# Designing a nanobody against a peptidyl-prolyl isomerase

The target is a peptidyl-prolyl cis-trans isomerase from the FCB group of bacteria.

Target sequence: MAEVGGPPPVSGDTVTTESGLQYIVVASGDGAAPEQGQVVSVHYTGWFTDGRKFDSSVDRGEPIRFPLGTGRVIPGWDEGVALMKVGDKRRFIIPPALAYGERGHPAGIPPNSTLTFDVELVDVE

Starting nanobody, numbered sequentially along its chain: EVQLVESGGGLVQAGGSLRLSCVASGIDITYDLLAWYRQPPGNERDWVATISLLLILYADSVKGRFTVSRDNAKNTLYLQMNSLEPEDTATYYCWDGDVDIWGQGTLVTVSS

Predicted structure:
């Protein structure tokens, strides 16, 4: 699926947490807030700062699942998703310190990558 | 014992397709960063594609022709290779980046 460059525009104030994670509230839900260690179901789309999409669970039609706060995802995700409740949609802007750092990853992630994600918390088990 | 075992390599004509598999045993790869690399004859091992929970990335030389995927129920990583070119000739390796373990490799030969 071809996409026009960059994430779609969103409106709202950017919030910066103490760790340097940034987010914009796109939509708010009424569902449950997850607790440490609970399995969450999440839809996401991710972009690099140059606007190229690198992945989307929405394009695959199935959310990802992981135990929250256990280091199975990058630190910005463990922090960011912990702030959500089911039905929330947020844009996260994740600095390298909360992603893959100054070194990046030899499997194709450049040094000092800031990653942008649109994230929807779909369910908590 | 932890192992990654590749299969699906072989000889194929240019323009053809192959699907490589990498079966993991002794470890659950569900949350791991997994990658495919290839080593052309006489050359260094080059990165091909990455899949993790959060991202899928491709080297520029294979974008649009190769697709990485996984089936967590089978504990298996896949590489679908379409529109193969002679330059894709290499031994293909899967790698689990979280535990730093490589498979033994599977040879792909693309003839003109």
């Amino acid at each position: 699926m071809a996409e026009v460059g960059g994430p779609p525009p969103v409106s709202g104030d950017t919030v910066t947490t103490e760790s340097g994670l940034q987010y914009i509230v796109v939509a708010s839900g009424d569902g449950a807030a997850p607790e440490q260690g609970q399995v969450v179901s999440v839809h996401y789309t991710g972009w690099f700062t140059d606007g190229r999409k690198f992945d989307s669970s929405v394009d695959r039609g199935e959310p990802i699942r992981f135990p929250l706060g256990t280091g199975r995802v990058i630190p910005g995700w463990d922090e960011g998703v912990a702030l959500m409740k089911v039905g929330d949609k947020r844009r996260f802007i994740i600095p390298p310190a909360l992603a893959y750092g100054e070194r990046g990853h030899p499997a194709g992630i450049p040094p000092n990558s800031t990653l942008t994600f649109d994230v929807e918390l779909v369910d908590v088990e | 014992e932890v192992q990654l075992v590749e299969s699906g390599g072989g000889l194929v004509q240019a323009g053809g397709s192959l699907r490589l598999s990498c079966v993991a045993s002794g470890i659950d790869i569900t949350y791991d960063l997994l990658a495919w690399y290839r080593q052309p004859p006489g050359n260094e091992r080059d990165w091909v594609a990455t899949i993790s929970l959060l991202l899928i990335l491709y080297a520029d030389s294979v974008k649009g022709r190769f697709t990485v995927s996984r089936d967590n129920a089978k504990n298996t990583l896949y590489l679908q290779m379409n529109s193969l070119e002679p330059e894709d000739t290499a031994t293909y390796y899967c790698w689990d980046g979280d535990v730093d373990i490589w498979g033994q490799g599977t040879l792909v030969t693309v003839s003109s």

Every structure and binding outcome here comes from computation rather than experiment.

## 1. Y31Q

The binder's Y31, in CDR1, rests against target F66, P67 and R72. Does Y31Q improve complementarity at the interface?

Result: No, predicted binding worsens greatly. Q31 hydrogen-bonds to target R72 but leaves F66 and P67, and binder L53 loses target I64 and F66. The aromatic ring probably supports this whole patch. The starting design remains the reference, the best design so far.

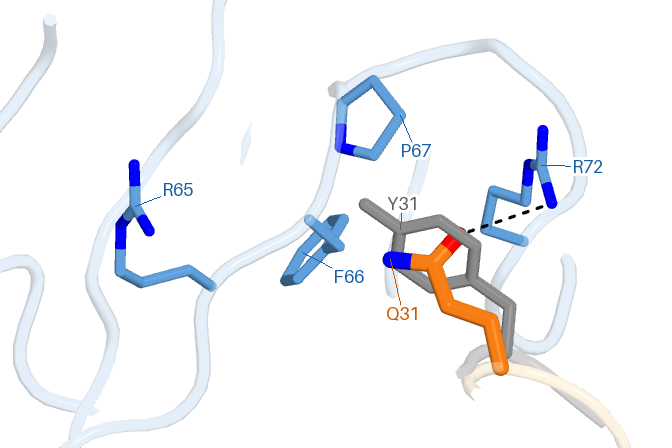
Y31Q beside target R65, F66, P67 and R72, with the old side chain gray, the new one orange and target residues blue. Dashes in these pictures mark polar contacts in a single prediction; the text goes by what most predictions agree on, which may be fewer bonds.

## 2. L33P+L55Q+I56V

In CDR1, L33 touches target H105. In CDR2, L55 meets target F54, Y100 and I109, while I56 meets target D55. How does L33P+L55Q+I56V affect the thermodynamic favourability of binding?

Result: It is predicted to fall sharply. No reliable binding pose emerges. Proline may distort CDR1, or glutamine may suit its hydrophobic surroundings poorly, but no single mutation can be blamed.

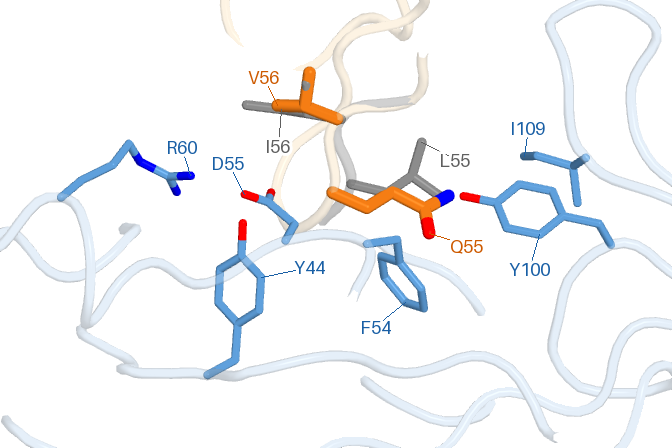
L55Q and I56V, overlaid on the reference pose, near target F54, D55, Y100 and I109.

## 3. L33F+L55M

Binder L33 still contacts only target H105, and L55 lies among target F54, Y100 and I109. Is it true that L33F+L55M would impair recognition?

Result: Not true; predicted recognition improves, and this candidate becomes the reference. F33 keeps target H105 and adds Y100, A107 and I109, while M55 adds target F48. A broad ring and a flexible nonpolar chain plausibly fill the space better, though their contributions cannot be separated.

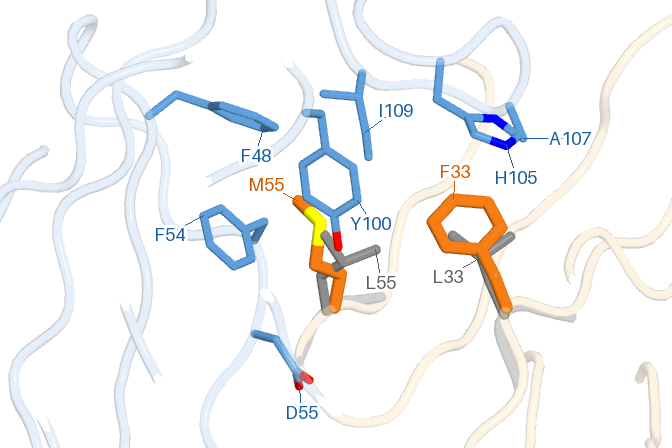
L33F+L55M among target F48, F54, Y100, H105, A107 and I109.

## 4. T50F

T50, in CDR2, hydrogen-bonds to the backbone of target A107. Does T50F improve the fit?

Result: No, modelled binding is much worse. F50 touches target A107 and I109, but the hydrogen bond is gone. Losing the hydroxyl, or adding bulk, apparently outweighs the new contacts.

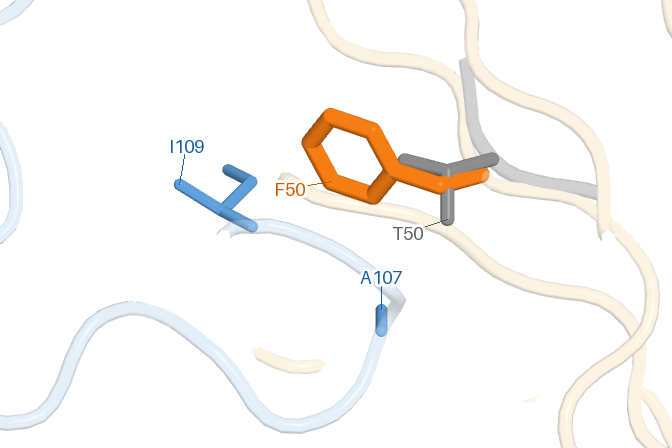
T50F beside target A107 and I109.

## 5. Y31L

The ring of binder Y31 spans target F66, P67 and R72. What happens to the favourability of binding with Y31L?

Result: It goes down in the prediction. L31 keeps target P67 and R72 but misses F66, and a new salt bridge from binder D32 to target R72 does not compensate. Hydrophobicity without tyrosine's reach seems insufficient.

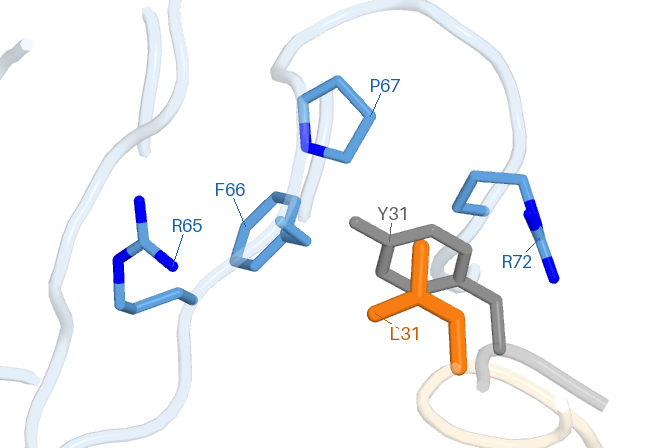
Y31L beside target F66, P67 and R72.

## 6. I56R

Binder I56 lies against target D55. Is it true that I56R would impair recognition?

Result: Not true; recognition is expected to improve, and I56R joins the reference. R56 contacts target D55 and R60, and binder L57 gains contact with target I109. The longer chain may offer more surface, but it also brings positive charges together, so the contacts explain the gain only partly.

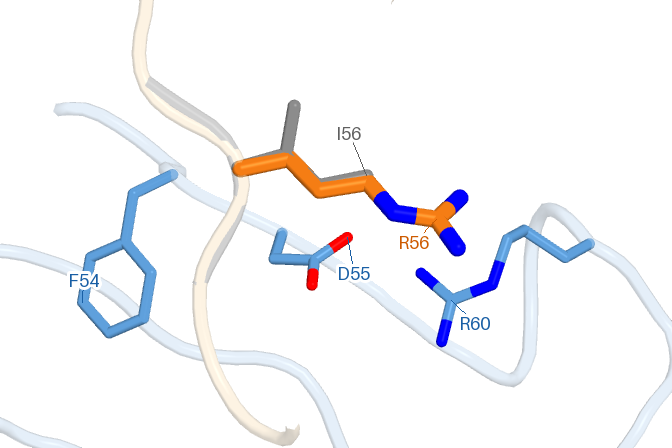
I56R near target F54, D55 and R60.

## 7. L53V

L53, in CDR2, touches target I64 and F66, and its backbone hydrogen-bonds to target Y44. Does L53V improve complementarity?

Result: No, predicted binding is about the same, and the reference stays. V53 keeps the hydrogen bond and leans on target V73 instead, apparently an even trade of nonpolar contacts.

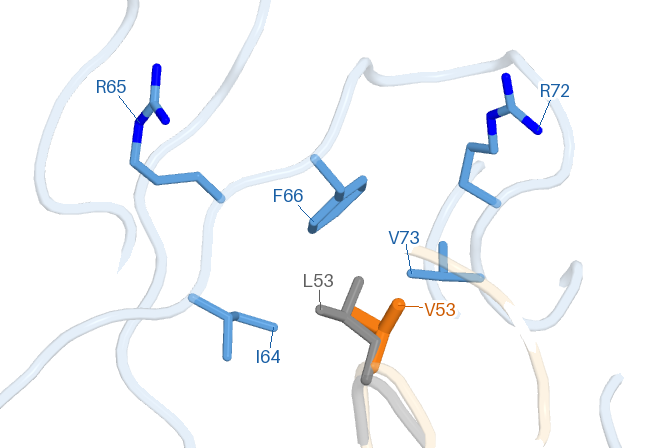
L53V near target I64, F66 and V73.

## 8. L53Y+L54E

Binder L53 meets target I64 and F66, while its neighbour L54 nestles among target V73, I74, W77 and F117. How does L53Y+L54E affect the favourability of binding?

Result: Computed favourability drops steeply. Y53 trades the hydrogen bond with target Y44 for one to the R65 backbone. E54 bonds to target Y100 and the I74 backbone. Burying a carboxylate in a hydrophobic pocket probably costs more than these bonds repay, although the tyrosine may contribute.

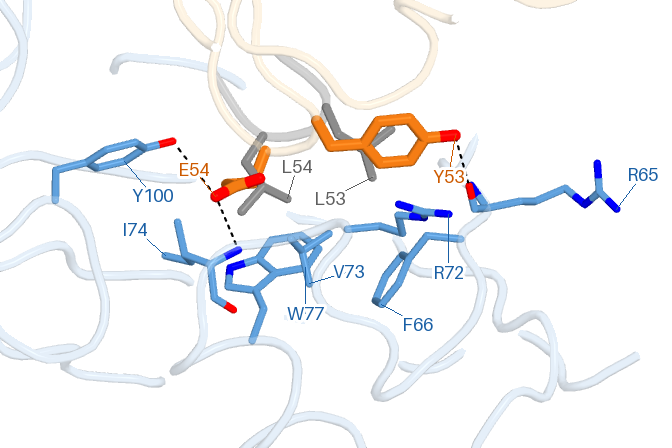
L53Y+L54E among target R65, F66, V73, I74, W77 and Y100.

## 9. Y31Q

With F33, M55 and R56 now in the binder, Y31 still covers target F66, P67 and R72. Is it true that Y31Q would impair recognition in this setting?

Result: True, predicted recognition is impaired. Q31 hydrogen-bonds to target R72 and the R65 backbone, but the ring's packing disappears. Polar bonds again seem a poor substitute.

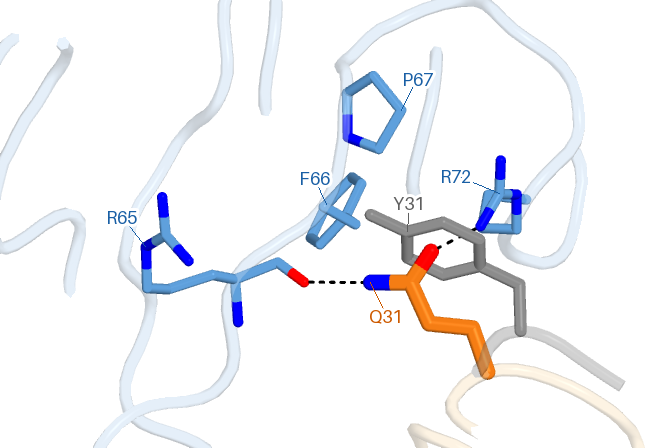
Y31Q beside target R65, F66, P67 and R72.

## 10. L57S

L57, in CDR2, sits against target F48, F54, G108 and I109. Does L57S make the surfaces more complementary?

Result: No, binding is predicted to be far worse. S57 only grazes the target, and binder M55 loses target Y100. Serine is probably too small and polar to cover this hydrophobic patch.

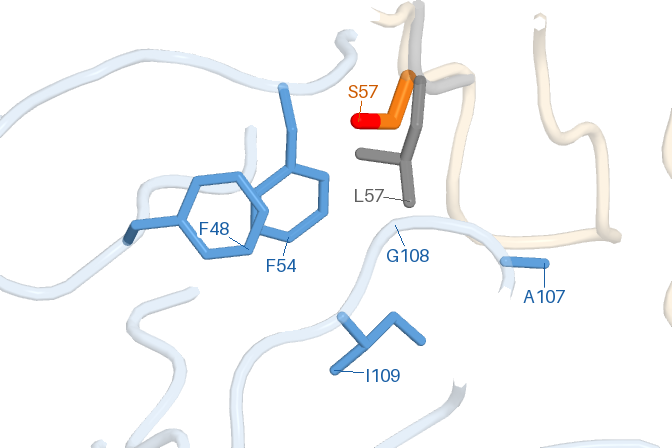
L57S near target F48, F54, G108 and I109.

## 11. S52A+L53V+G97S

In CDR2, S52 brushes target Y100 and L53 contacts target Y44, I64 and F66. G97, in CDR3, has no lasting contact. How does favourability respond to S52A+L53V+G97S?

Result: It is essentially unaffected in the model, so the reference stays. S97 hydrogen-bonds to target H105, V53 touches target F66 and V73 but loses the Y44 bond, and A52 makes no consistent contact. Gains and losses may cancel.

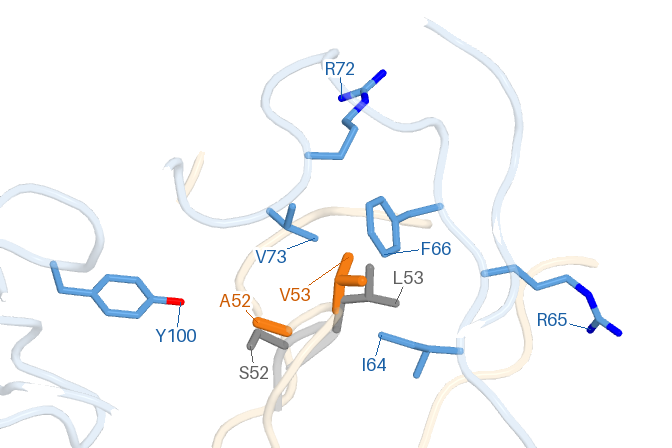
S52A and L53V near target I64, F66, V73 and Y100.

## 12. M55W+R56K+L57N

Binder M55 and L57 share target F48, F54 and I109, while R56 meets target D55 and R60. Is it true that M55W+R56K+L57N would impair recognition?

Result: True, and severely so in the prediction. The binder cannot be placed with confidence, leaving no contacts to interpret. Tryptophan may crowd the site, and asparagine, like serine, may lack the nonpolar surface that position 57 needs.

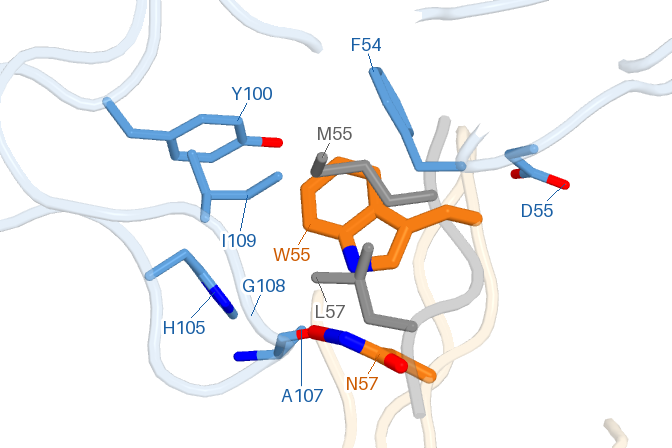
M55W and L57N with target F54, Y100, H105, G108 and I109.

## 13. F33R+M55Y

Binder F33 touches target H105, A107 and I109, and M55 reaches target F48, F54, Y100 and I109. Does F33R+M55Y improve the fit?

Result: No, computed binding worsens greatly. R33 hydrogen-bonds to the target's P106 backbone but leaves A107 and I109. Y55 bonds to target H105 but loses F48, and binder W95 parts from H105. Disrupted packing is a likely cause, from either mutation or both.

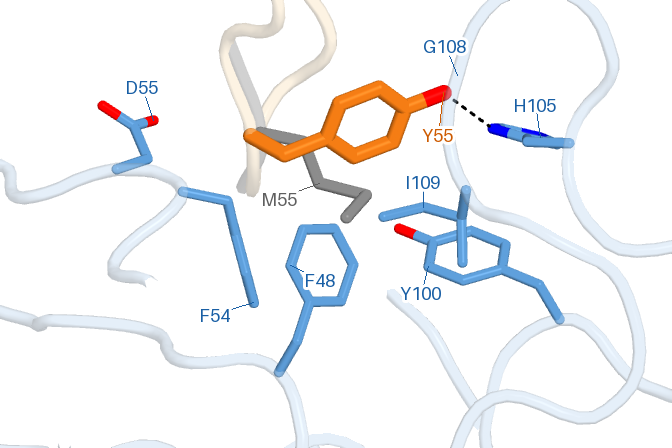
M55Y among target F48, F54, Y100, H105 and I109.

## 14. L53V+L54I+G97S

Binder L53 meets target Y44, I64 and F66, L54 occupies the target's V73, I74, W77 and F117 pocket, and binder G97 has no stable partner. How does L53V+L54I+G97S affect favourability?

Result: Predicted favourability goes up, making this candidate the reference. I54 keeps the same pocket, V53 touches target F66 and V73, and S97 hydrogen-bonds to target H105. Binder W47 also bonds to the target's A107 backbone.

Comparison with candidate 11 suggests that isoleucine's branching suits the pocket. However, that candidate also carries S52A, so the effect of L54I is not isolated.

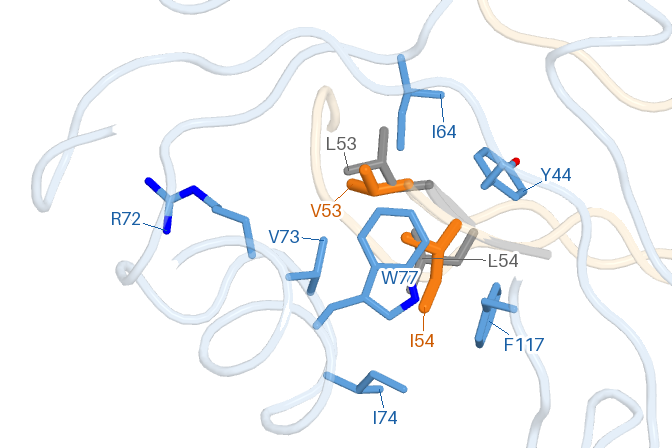
L53V and L54I near target Y44, V73, I74, W77 and F117.

## 15. S52N+R56K

Binder S52 skims target Y100, and R56 lies along target D55 and R60, its backbone bonded to D55. Is it true that S52N+R56K would impair recognition?

Result: Not true; modelled recognition stays roughly steady, and the reference is kept. K56 reproduces arginine's contacts and N52 hydrogen-bonds to target Y100. Binder M55 loses target F48, perhaps offsetting that bond.

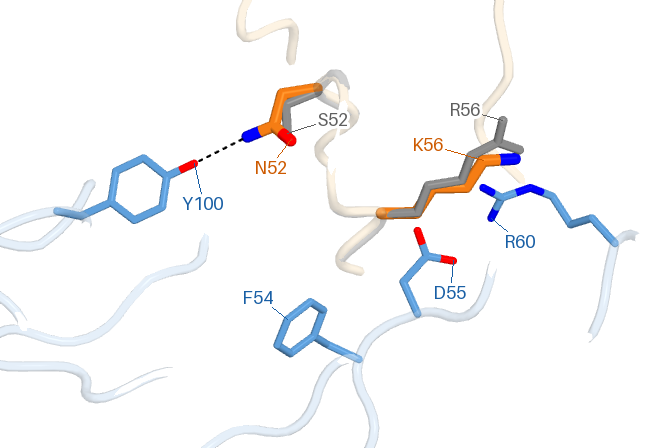
S52N+R56K near target D55, R60 and Y100.

## 16. F33Y

Binder F33 now rests against target Y100, H105 and I109. Does F33Y improve complementarity?

Result: No, predicted binding worsens. Y33 hydrogen-bonds to target Y100 but leaves I109. Binder W47 loses its bond to target A107, and binder M55 and W95 lose target F48 and H105, respectively. Accommodating the hydroxyl seems to unsettle its neighbours.

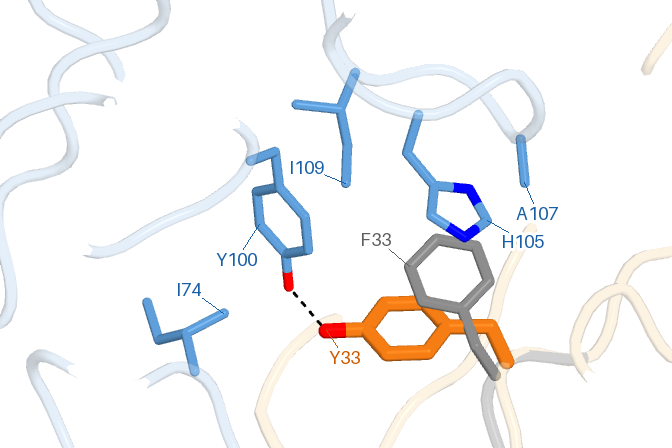
F33Y among target Y100, H105, A107 and I109.

## What this target wants

Candidate 14 is the best overall, carrying L33F+L53V+L54I+L55M+I56R+G97S. It is predicted to bind far better than the start, with a confidently modelled interface.

Final sequence: EVQLVESGGGLVQAGGSLRLSCVASGIDITYDFLAWYRQPPGNERDWVATISVIMRLYADSVKGRFTVSRDNAKNTLYLQMNSLEPEDTATYYCWDSDVDIWGQGTLVTVSS

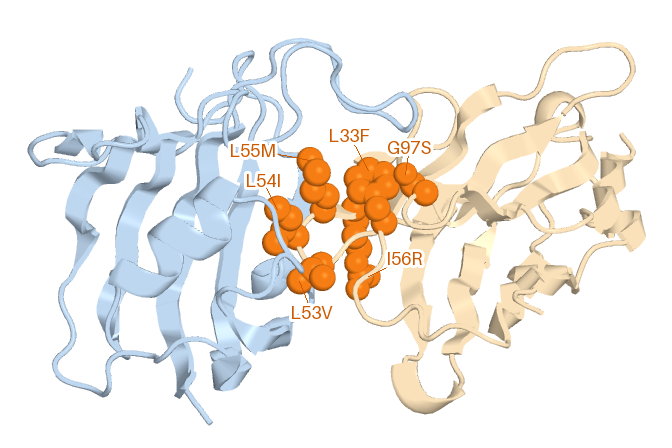
The final complex, with the target pale blue, the binder pale orange and side chains that differ from the start as orange spheres.

The predictions favour a hydrophobic CDR2 core: isoleucine at 54 in the target's W77 pocket, with methionine at 55 and leucine at 57 against target F48, F54 and I109. In CDR1 they favour aromatic rings, with tyrosine at 31 reaching target F66 and phenylalanine at 33 beside target Y100 and H105.

Around this core, binder position 50 suits threonine, which bonds to the target backbone. Position 53 accepts leucine or valine, and 56 suits a long, basic side chain. Framework W47 holds target A107 and G108, while W95 and S97 in CDR3 meet target H105, though none of these is tested alone.

The predictions disfavour removing the ring at binder position 31, adding a hydroxyl at 33, placing a bulky ring at 50 or shrinking 57 to a polar residue. Combined mutations also caution against charge at 33 or 54 and large aromatics at 55. Across these candidates, a new hydrogen bond rarely makes up for lost hydrophobic packing.